A nanobody against an SCP domain-containing protein from Haemonchus placei

The nanobody covers a helical face of this Haemonchus placei protein, where acidic side chains alternate with hydrophobic ones, together with the nearby N-terminal loop and a strand. The structures and outcomes here are a computer model's estimates, and none has been measured.

Target sequence: MYTNDLVWSDEWAKKALDWAKSPEYSENVDPDLVVAGRRLIDNASDKPVWKKILDVLEDQFDEAEAELESLPPGTVYGCSGYMGTRNTKDDYVTAVCLYEKQ

Starting nanobody: QVQLQESGGGLVQAGGSLRLSCAASGGISRRYGMGWFRQAPGKEREFVAASVEIVGSTYYADSVRGRFTISRDNAKNTVYLEMNSLKPEDTAVYYCAAKRIGSVDDAEPDEDSFWGQGTQVTVSS

This is the structural model for those sequences.
Amino acid sequence: MYTNDLVWSDEWAKKALDWAKSPEYSENVDPDLVVAGRRLIDNASDKPVWKKILDVLEDQFDEAEAELESLPPGTVYGCSGYMGTRNTKDDYVTAVCLYEKQ
Amino acid sequence: QVQLQESGGGLVQAGGSLRLSCAASGGISRRYGMGWFRQAPGKEREFVAASVEIVGSTYYADSVRGRFTISRDNAKNTVYLEMNSLKPEDTAVYYCAAKRIGSVDDAEPDEDSFWGQGTQVTVSS
Repeated sequence: MYTNDLVWSDEWAKKALDWAKSPEYSENVDPDLVVAGRRLIDNASDKPVWKKILDVLEDQFDEAEAELESLPPGTVYGCSGYMGTRNTKDDYVTAVCLYEKQ
Repeated sequence: QVQLQESGGGLVQAGGSLRLSCAASGGISRRYGMGWFRQAPGKEREFVAASVEIVGSTYYADSVRGRFTISRDNAKNTVYLEMNSLKPEDTAVYYCAAKRIGSVDDAEPDEDSFWGQGTQVTVSS
């Protein structure tokens, strides 16, 4: 069933952003479930950033379906996307969602 | 099998408001988003709004941003579309859909999406 008792947390969203910006940040947090992905993107694409973020996360959510469905009501969570650039390379999108059981 | 049923459509004067409901029955995985789409006479079905709870985000077509709000009530397994400041060009059949998050704004039916029957909204001047 479409039964979402997950509770958004600005604190966990900030942790997700820190995670997306710096892979080593993952050593500082211990969420119950991590759904994260990173993809290089074509700068010529006119796709909105939010679609690029969802594209990155879709496969990851598919792989984590069992864990996602087992999260109990009241689980707190936050998500963030980070779109980075470099001087001479394509852009990339990193997207992170973190879930913490209560 | 997932079943979606829209309600709340009707006739309203320009500037008015309506709230559409989409009741879901059957199991929908948390990896799906819920969307609203509409089809005006003689036009193709188009994206209106979507909610992807597992990402904590909502999305809107430019034509409705600031006037429409998508929301949900998990206890009732229901998704809403609150439509304010309605215009005659909002006249359409409105459809609720459950979509994979990578295609949450895709108006084309496919084997991975679930659709309601539609509810008519008519906005008179």

Numbering runs sequentially along each chain, without an antibody scheme. Every swap is in the binder, and each variant is built on and compared with the current lead, initially the starting design.

1. What does I54V/G102V do? Computed binding goes down sharply. In the starting design, the binder's CDR2 Ile54 rests against target Phe61 and Leu68, and the backbone of its CDR3 Gly102 hydrogen-bonds to target Glu58. The variant has no reliable placement on the target, so neither swap can be singled out.

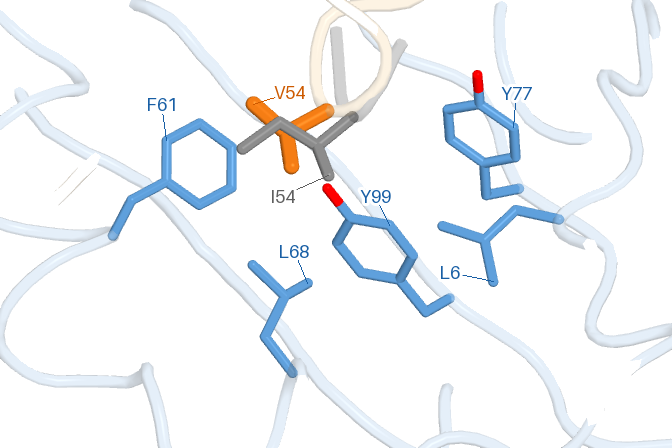
I54V laid onto the earlier pose, with the old side chain gray, the new one orange and target residues, including Phe61 and Leu68, blue. Each close-up shows one of several predicted models, with close polar atoms joined by dashes; the discussion ignores those that don't recur across predictions.

2. How does R30D/R31N fare in CDR1? It is predicted to bind worse. Binder Arg30 gives up contacts with target Leu6, Leu68, Glu69 and Leu71, and Asp30 meets target Thr3 instead. Binder Asn31 touches target Phe61 and hydrogen-bonds to Asp62, replacing salt bridges to Asp62 and Glu65. Losing two positive charges while adding a negative one probably suits this acidic surface poorly.

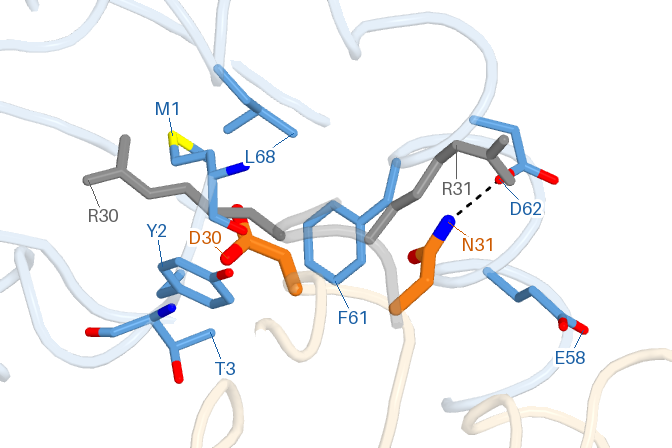
R30D/R31N near target Thr3, Phe61 and Asp62.

3. What comes of G56H in CDR2? Computed binding goes up, and this becomes the current lead. Binder Gly56 only grazes target Trp8 and Tyr77, whereas histidine lays its ring against Trp8, a plausible source of the gain. Elsewhere, the binder gains contacts with target Met1, Tyr2 and Leu54 and loses some with Glu69.

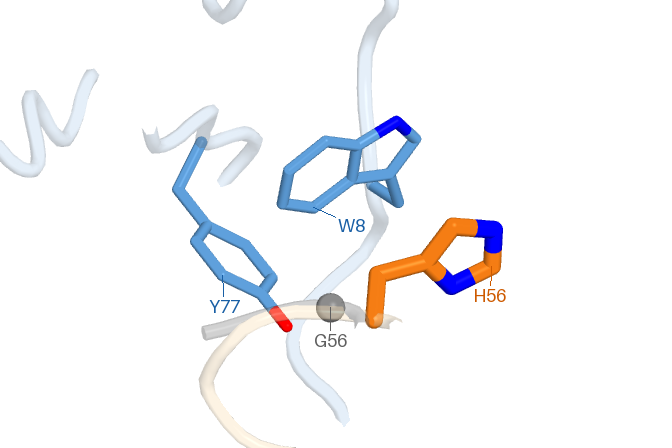
G56H beside target Trp8 and Tyr77.

4. What about E53W/H56P, both in CDR2? The variant is predicted to bind much worse. Binder Trp53 keeps contact with target Tyr2 and reaches Leu6, but lacks Glu53's backbone hydrogen bond to Tyr77. Binder Pro56 still touches target Trp8, while neighboring Val55 leaves target Leu54 and Cys79, suggesting a distorted loop.

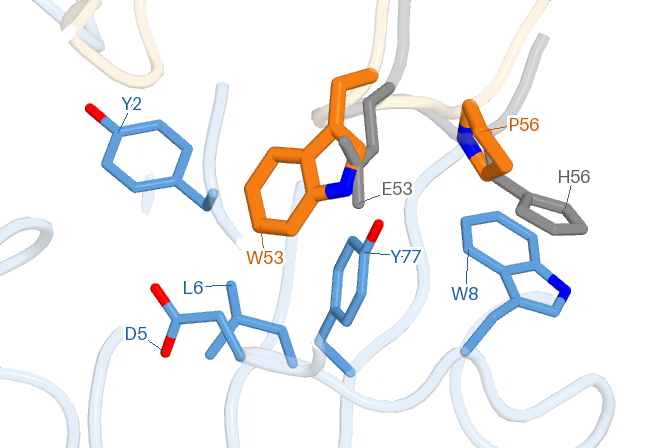
E53W/H56P near target Tyr2, Leu6, Trp8 and Tyr77.

5. Does G33A in CDR1 change anything? Computed binding holds about level, and the current lead stays. Binder Gly33 only brushes target Tyr2, and alanine finds no lasting contact. The binder loses contacts with target Met1 and Tyr2 but gains a hydrogen bond to Lys51, which may compensate.

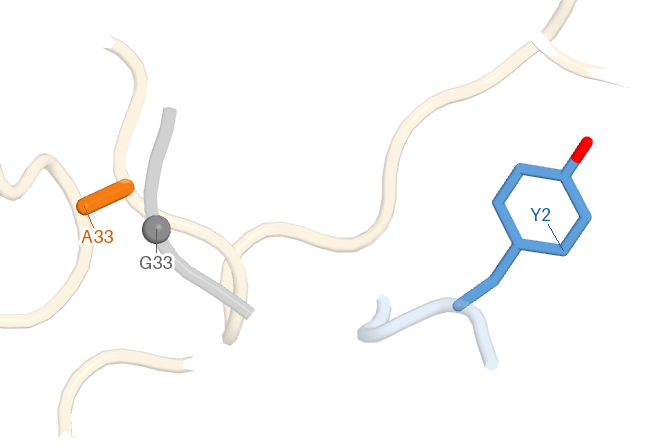
G33A beside target Tyr2.

6. Where does R31P/G33F lead? Computed binding drops steeply. Binder Arg31 touches target Phe61 and forms salt bridges with Asp62 and Glu65, but after the swaps the model cannot dock the nanobody with confidence. Proline's rigidity or phenylalanine's bulk could upset CDR1.

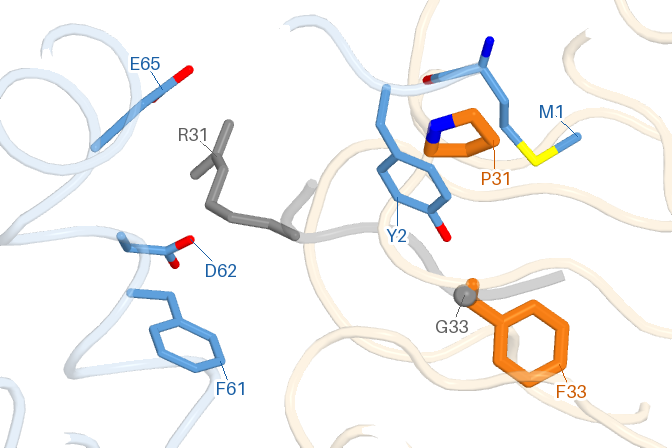
R31P/G33F laid onto the earlier pose, near target Tyr2, Phe61, Asp62 and Glu65.

7. And R30S/E53W? It is predicted to bind about as well as the current lead, and is not kept. Binder Ser30 drops arginine's contacts with target Tyr2 and Leu6. Binder Trp53 loses target Tyr2 but holds the backbone hydrogen bond to Tyr77. Since tryptophan is tolerated here, proline is the likelier trouble in variant 4.

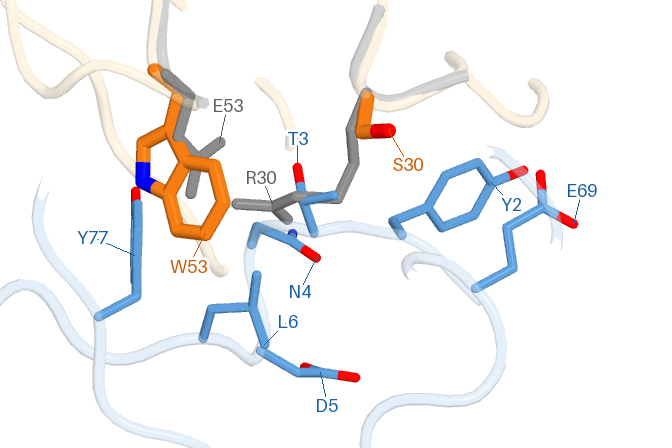
R30S/E53W near target Tyr2, Leu6 and Tyr77.

8. What is the effect of M34L in CDR1? Computed binding is essentially unchanged, so methionine stays. Both binder side chains lie against target Met1, and their similar size and hydrophobicity probably let either do the job.

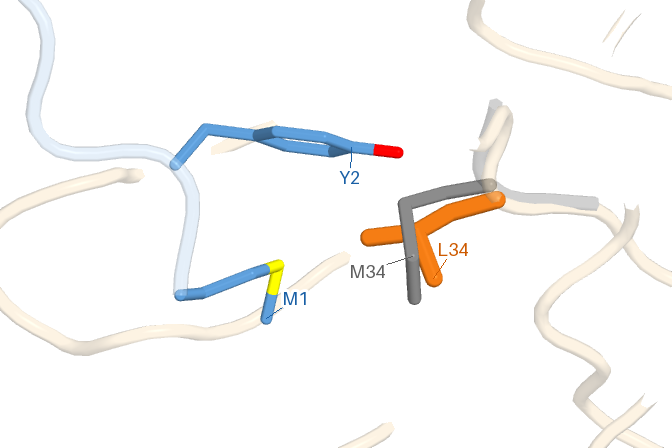
M34L beside target Met1 and Tyr2.

9. How does I28L in CDR1 compare? It is predicted to bind neither better nor worse, and is set aside. Binder Ile28 touches target Met1 and makes a backbone-to-backbone hydrogen bond with it, while leucine merely skims target Thr3. This hold on the N-terminus seems dispensable.

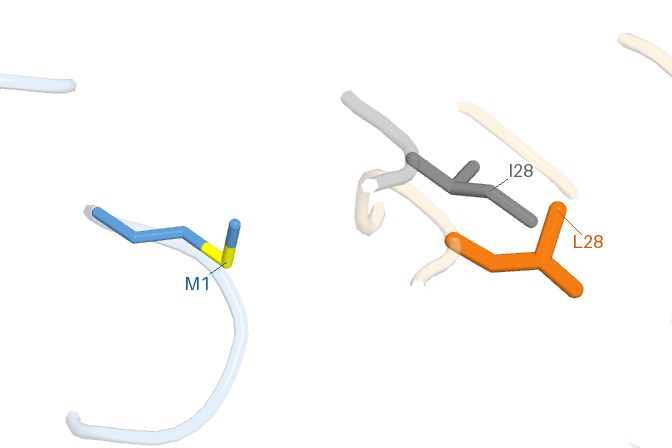
I28L beside target Met1.

10. What follows from E53D/I54A in CDR2? The pair is predicted to bind better and joins His56 in the current lead. Binder Asp53 retains a backbone hydrogen bond to target Tyr77, and Ala54 still meets target Phe61. No new contact explains the gain, though shorter side chains might let the loop settle more easily.

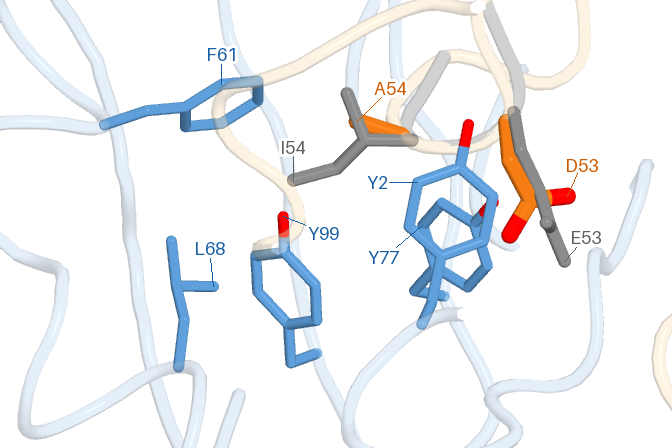
E53D/I54A near target Tyr2, Phe61 and Tyr77.

11. What happens with R31N/G102P? Computed binding falls a long way. No convincing complex emerges, so the new contacts are unknown. Asparagine cannot make binder Arg31's salt bridges to target Asp62 and Glu65, and proline lacks the backbone NH that Gly102 can offer target Glu58. Either could contribute.

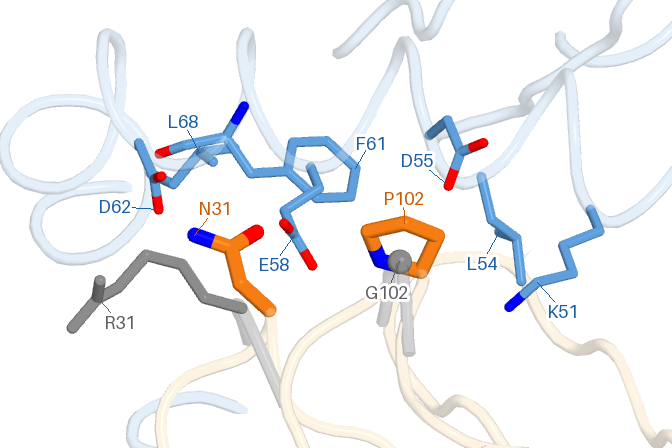
R31N/G102P laid onto the earlier pose, near target Glu58, Phe61 and Asp62.

12. How does A54G/D105R turn out? It is predicted to bind far worse. Glycine removes the binder methyl group beside target Phe61. In CDR3, Asp105 lies against target Trp50 and forms a salt bridge with Lys51, where arginine would bring like charges together. Repulsion is plausible, but the variant's position on the target is too uncertain to tell.

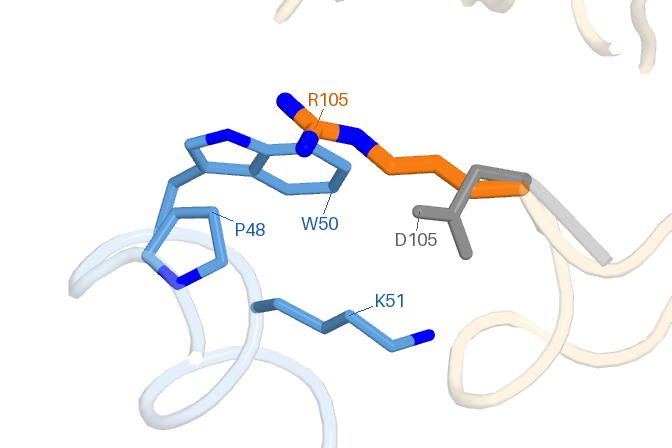
D105R laid onto the earlier pose, near target Trp50 and Lys51.

13. What do two aromatic swaps, R31Y/H56W, bring? Computed binding goes down substantially. Binder Tyr31 lies against target Phe61 and Leu68, abandoning arginine's contacts with Asp62 and Glu65. Binder Trp56 touches target Trp8, as histidine does. The loss of polar contact at 31 or the extra bulk at 56 may be responsible.

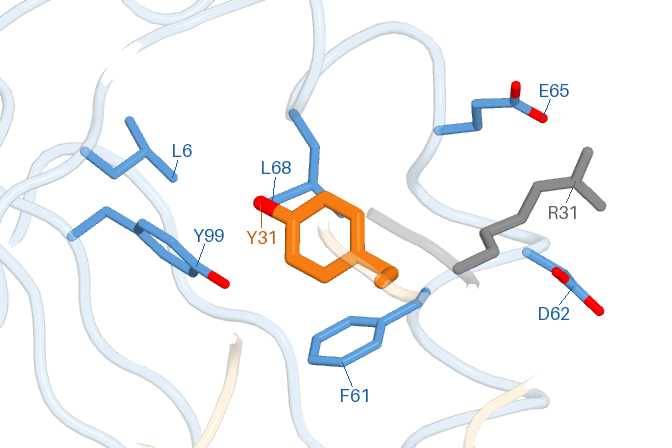
R31Y near target Phe61, Asp62, Glu65 and Leu68.

14. What does G102H do by itself? The nanobody is predicted to bind much worse. Binder His102 keeps the backbone hydrogen bond to target Glu58 and presses against Asp55 and Glu58, but binder Ile101 loses target Leu57. A side chain here probably crowds CDR3 against the helix, which would also fit variants 1 and 11.

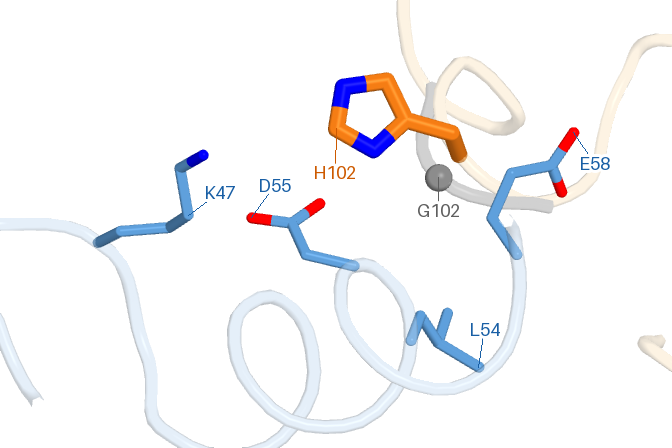
G102H beside target Asp55 and Glu58.

15. What about G27K/R31S in CDR1? Computed binding goes up, and both swaps enter the current lead. Binder Gly27 hardly reaches target Met1, whereas lysine rests on Thr3. Binder Ser31 trades arginine's salt bridges for contact with target Glu58 and a hydrogen bond to Asp62. Binder Arg30 now reaches target Phe61, and Ile101 gains target Leu54. The salt bridges at 31 thus appear replaceable, perhaps because serine allows a closer fit while lysine preserves the loop's charge.

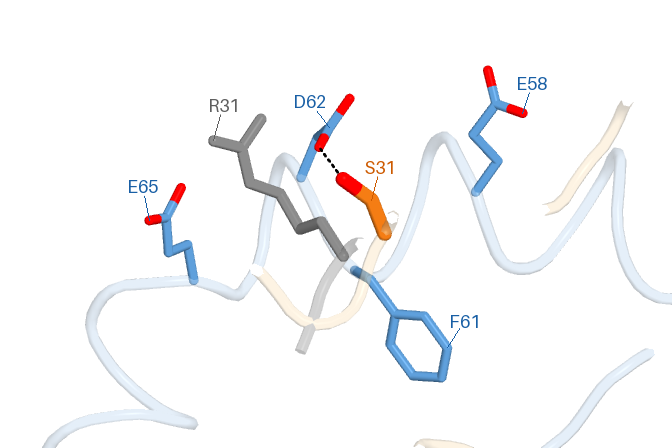
R31S near target Glu58, Phe61, Asp62 and Glu65.

16. How does R100S/I101L play out in CDR3? Computed binding is far lower. Binder Ser100 offers a hydrogen bond to target Glu58 in place of arginine's salt bridges to Glu58 and Asp62. Binder Leu101 touches the same residues as isoleucine (target Leu54, Leu57, Glu58 and Phe61), so the lost charge is the likelier cause. Binder Arg30 also leaves target Phe61, and Val55 leaves target Leu54.

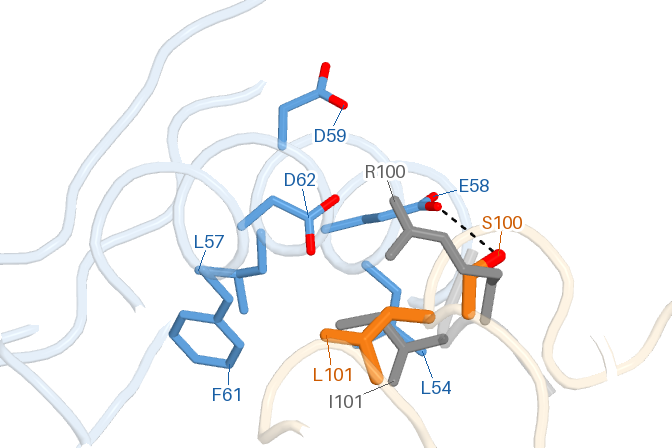
R100S/I101L near target Leu54, Leu57, Glu58, Phe61 and Asp62.

17. What results from G26S/G102L? The variant is predicted to bind a great deal worse. The binder's CDR1 Gly26 scarcely meets target Met1, while Gly102 bonds to target Glu58 through its backbone. No dependable binding geometry remains after the swaps. Crowding at 102 would fit the other substitutions there, though Ser26 may contribute.

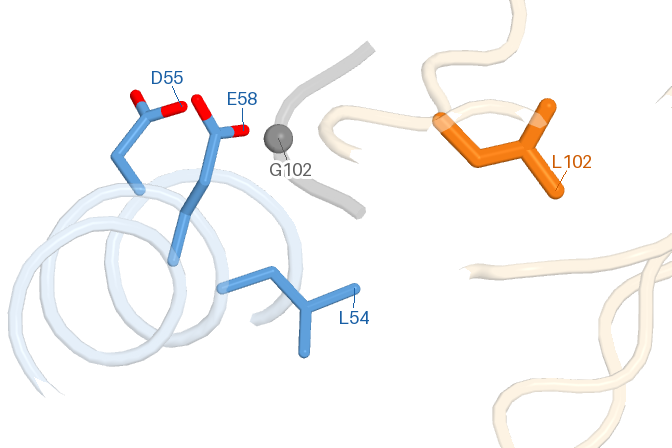
G102L laid onto the earlier pose, near target Leu54, Asp55 and Glu58.

18. Does I28S/D53F make a difference? Computed binding stays about the same, and the current lead stands. Binder Ser28 keeps isoleucine's contacts with target Met1 and adds a hydrogen bond, while framework Val79 loses touch with that residue. Binder Phe53, like aspartate, meets target Tyr2 and bonds to Tyr77 through its backbone, which may explain why such different side chains serve.

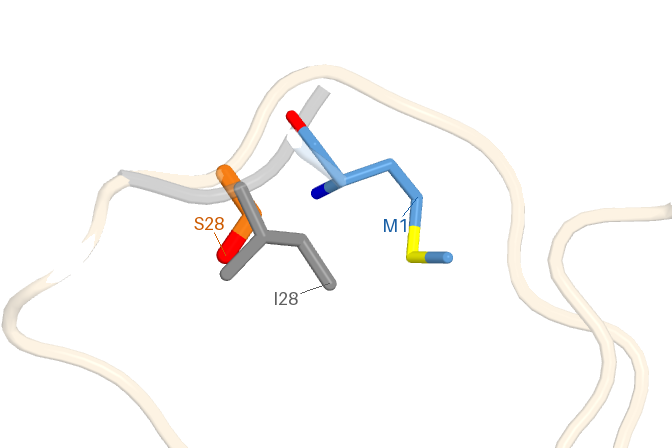
I28S beside target Met1.

The best design overall is variant 15, carrying G27K/R31S/E53D/I54A/G56H. It is predicted to bind far better than the starting nanobody, with a confidently modelled interface.

Final nanobody: QVQLQESGGGLVQAGGSLRLSCAASGKISRSYGMGWFRQAPGKEREFVAASVDAVHSTYYADSVRGRFTISRDNAKNTVYLEMNSLKPEDTAVYYCAAKRIGSVDDAEPDEDSFWGQGTQVTVSS

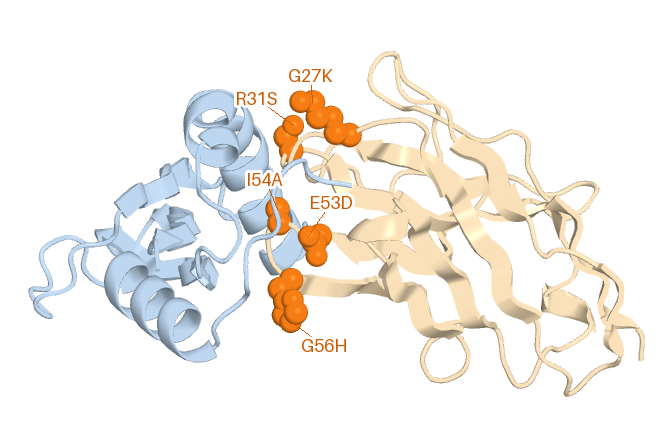
The final complex, with the target pale blue, the binder pale orange and side chains that differ from the start as orange spheres.

What does this target want from a binder? In CDR3, the predictions favor a positive Arg100 facing target Glu58 and Asp62, a hydrophobic residue at 101 against target Leu54, Leu57 and Phe61, glycine at 102, and an acidic Asp105 beside target Lys51. Only the preference for Gly102 rests on a single swap, and the rest are inferred from contacts and paired swaps.

In CDR2, they favor histidine at 56 against target Trp8 and a small Ala54 by target Phe61, introduced together with Asp53. Binder Val55 and Tyr59 cover target Leu54. In CDR1, they favor Lys27 together with a small, polar Ser31 that bonds to target Asp62. Binder positions 28, 34 and 53 look tolerant.

The predictions argue most clearly against a side chain at binder position 102. With less certainty, they disfavor removing the charge at 100, reversing it at 105, an acid at 30, proline at 31 or 56, and large aromatics at 31, 33 or 56.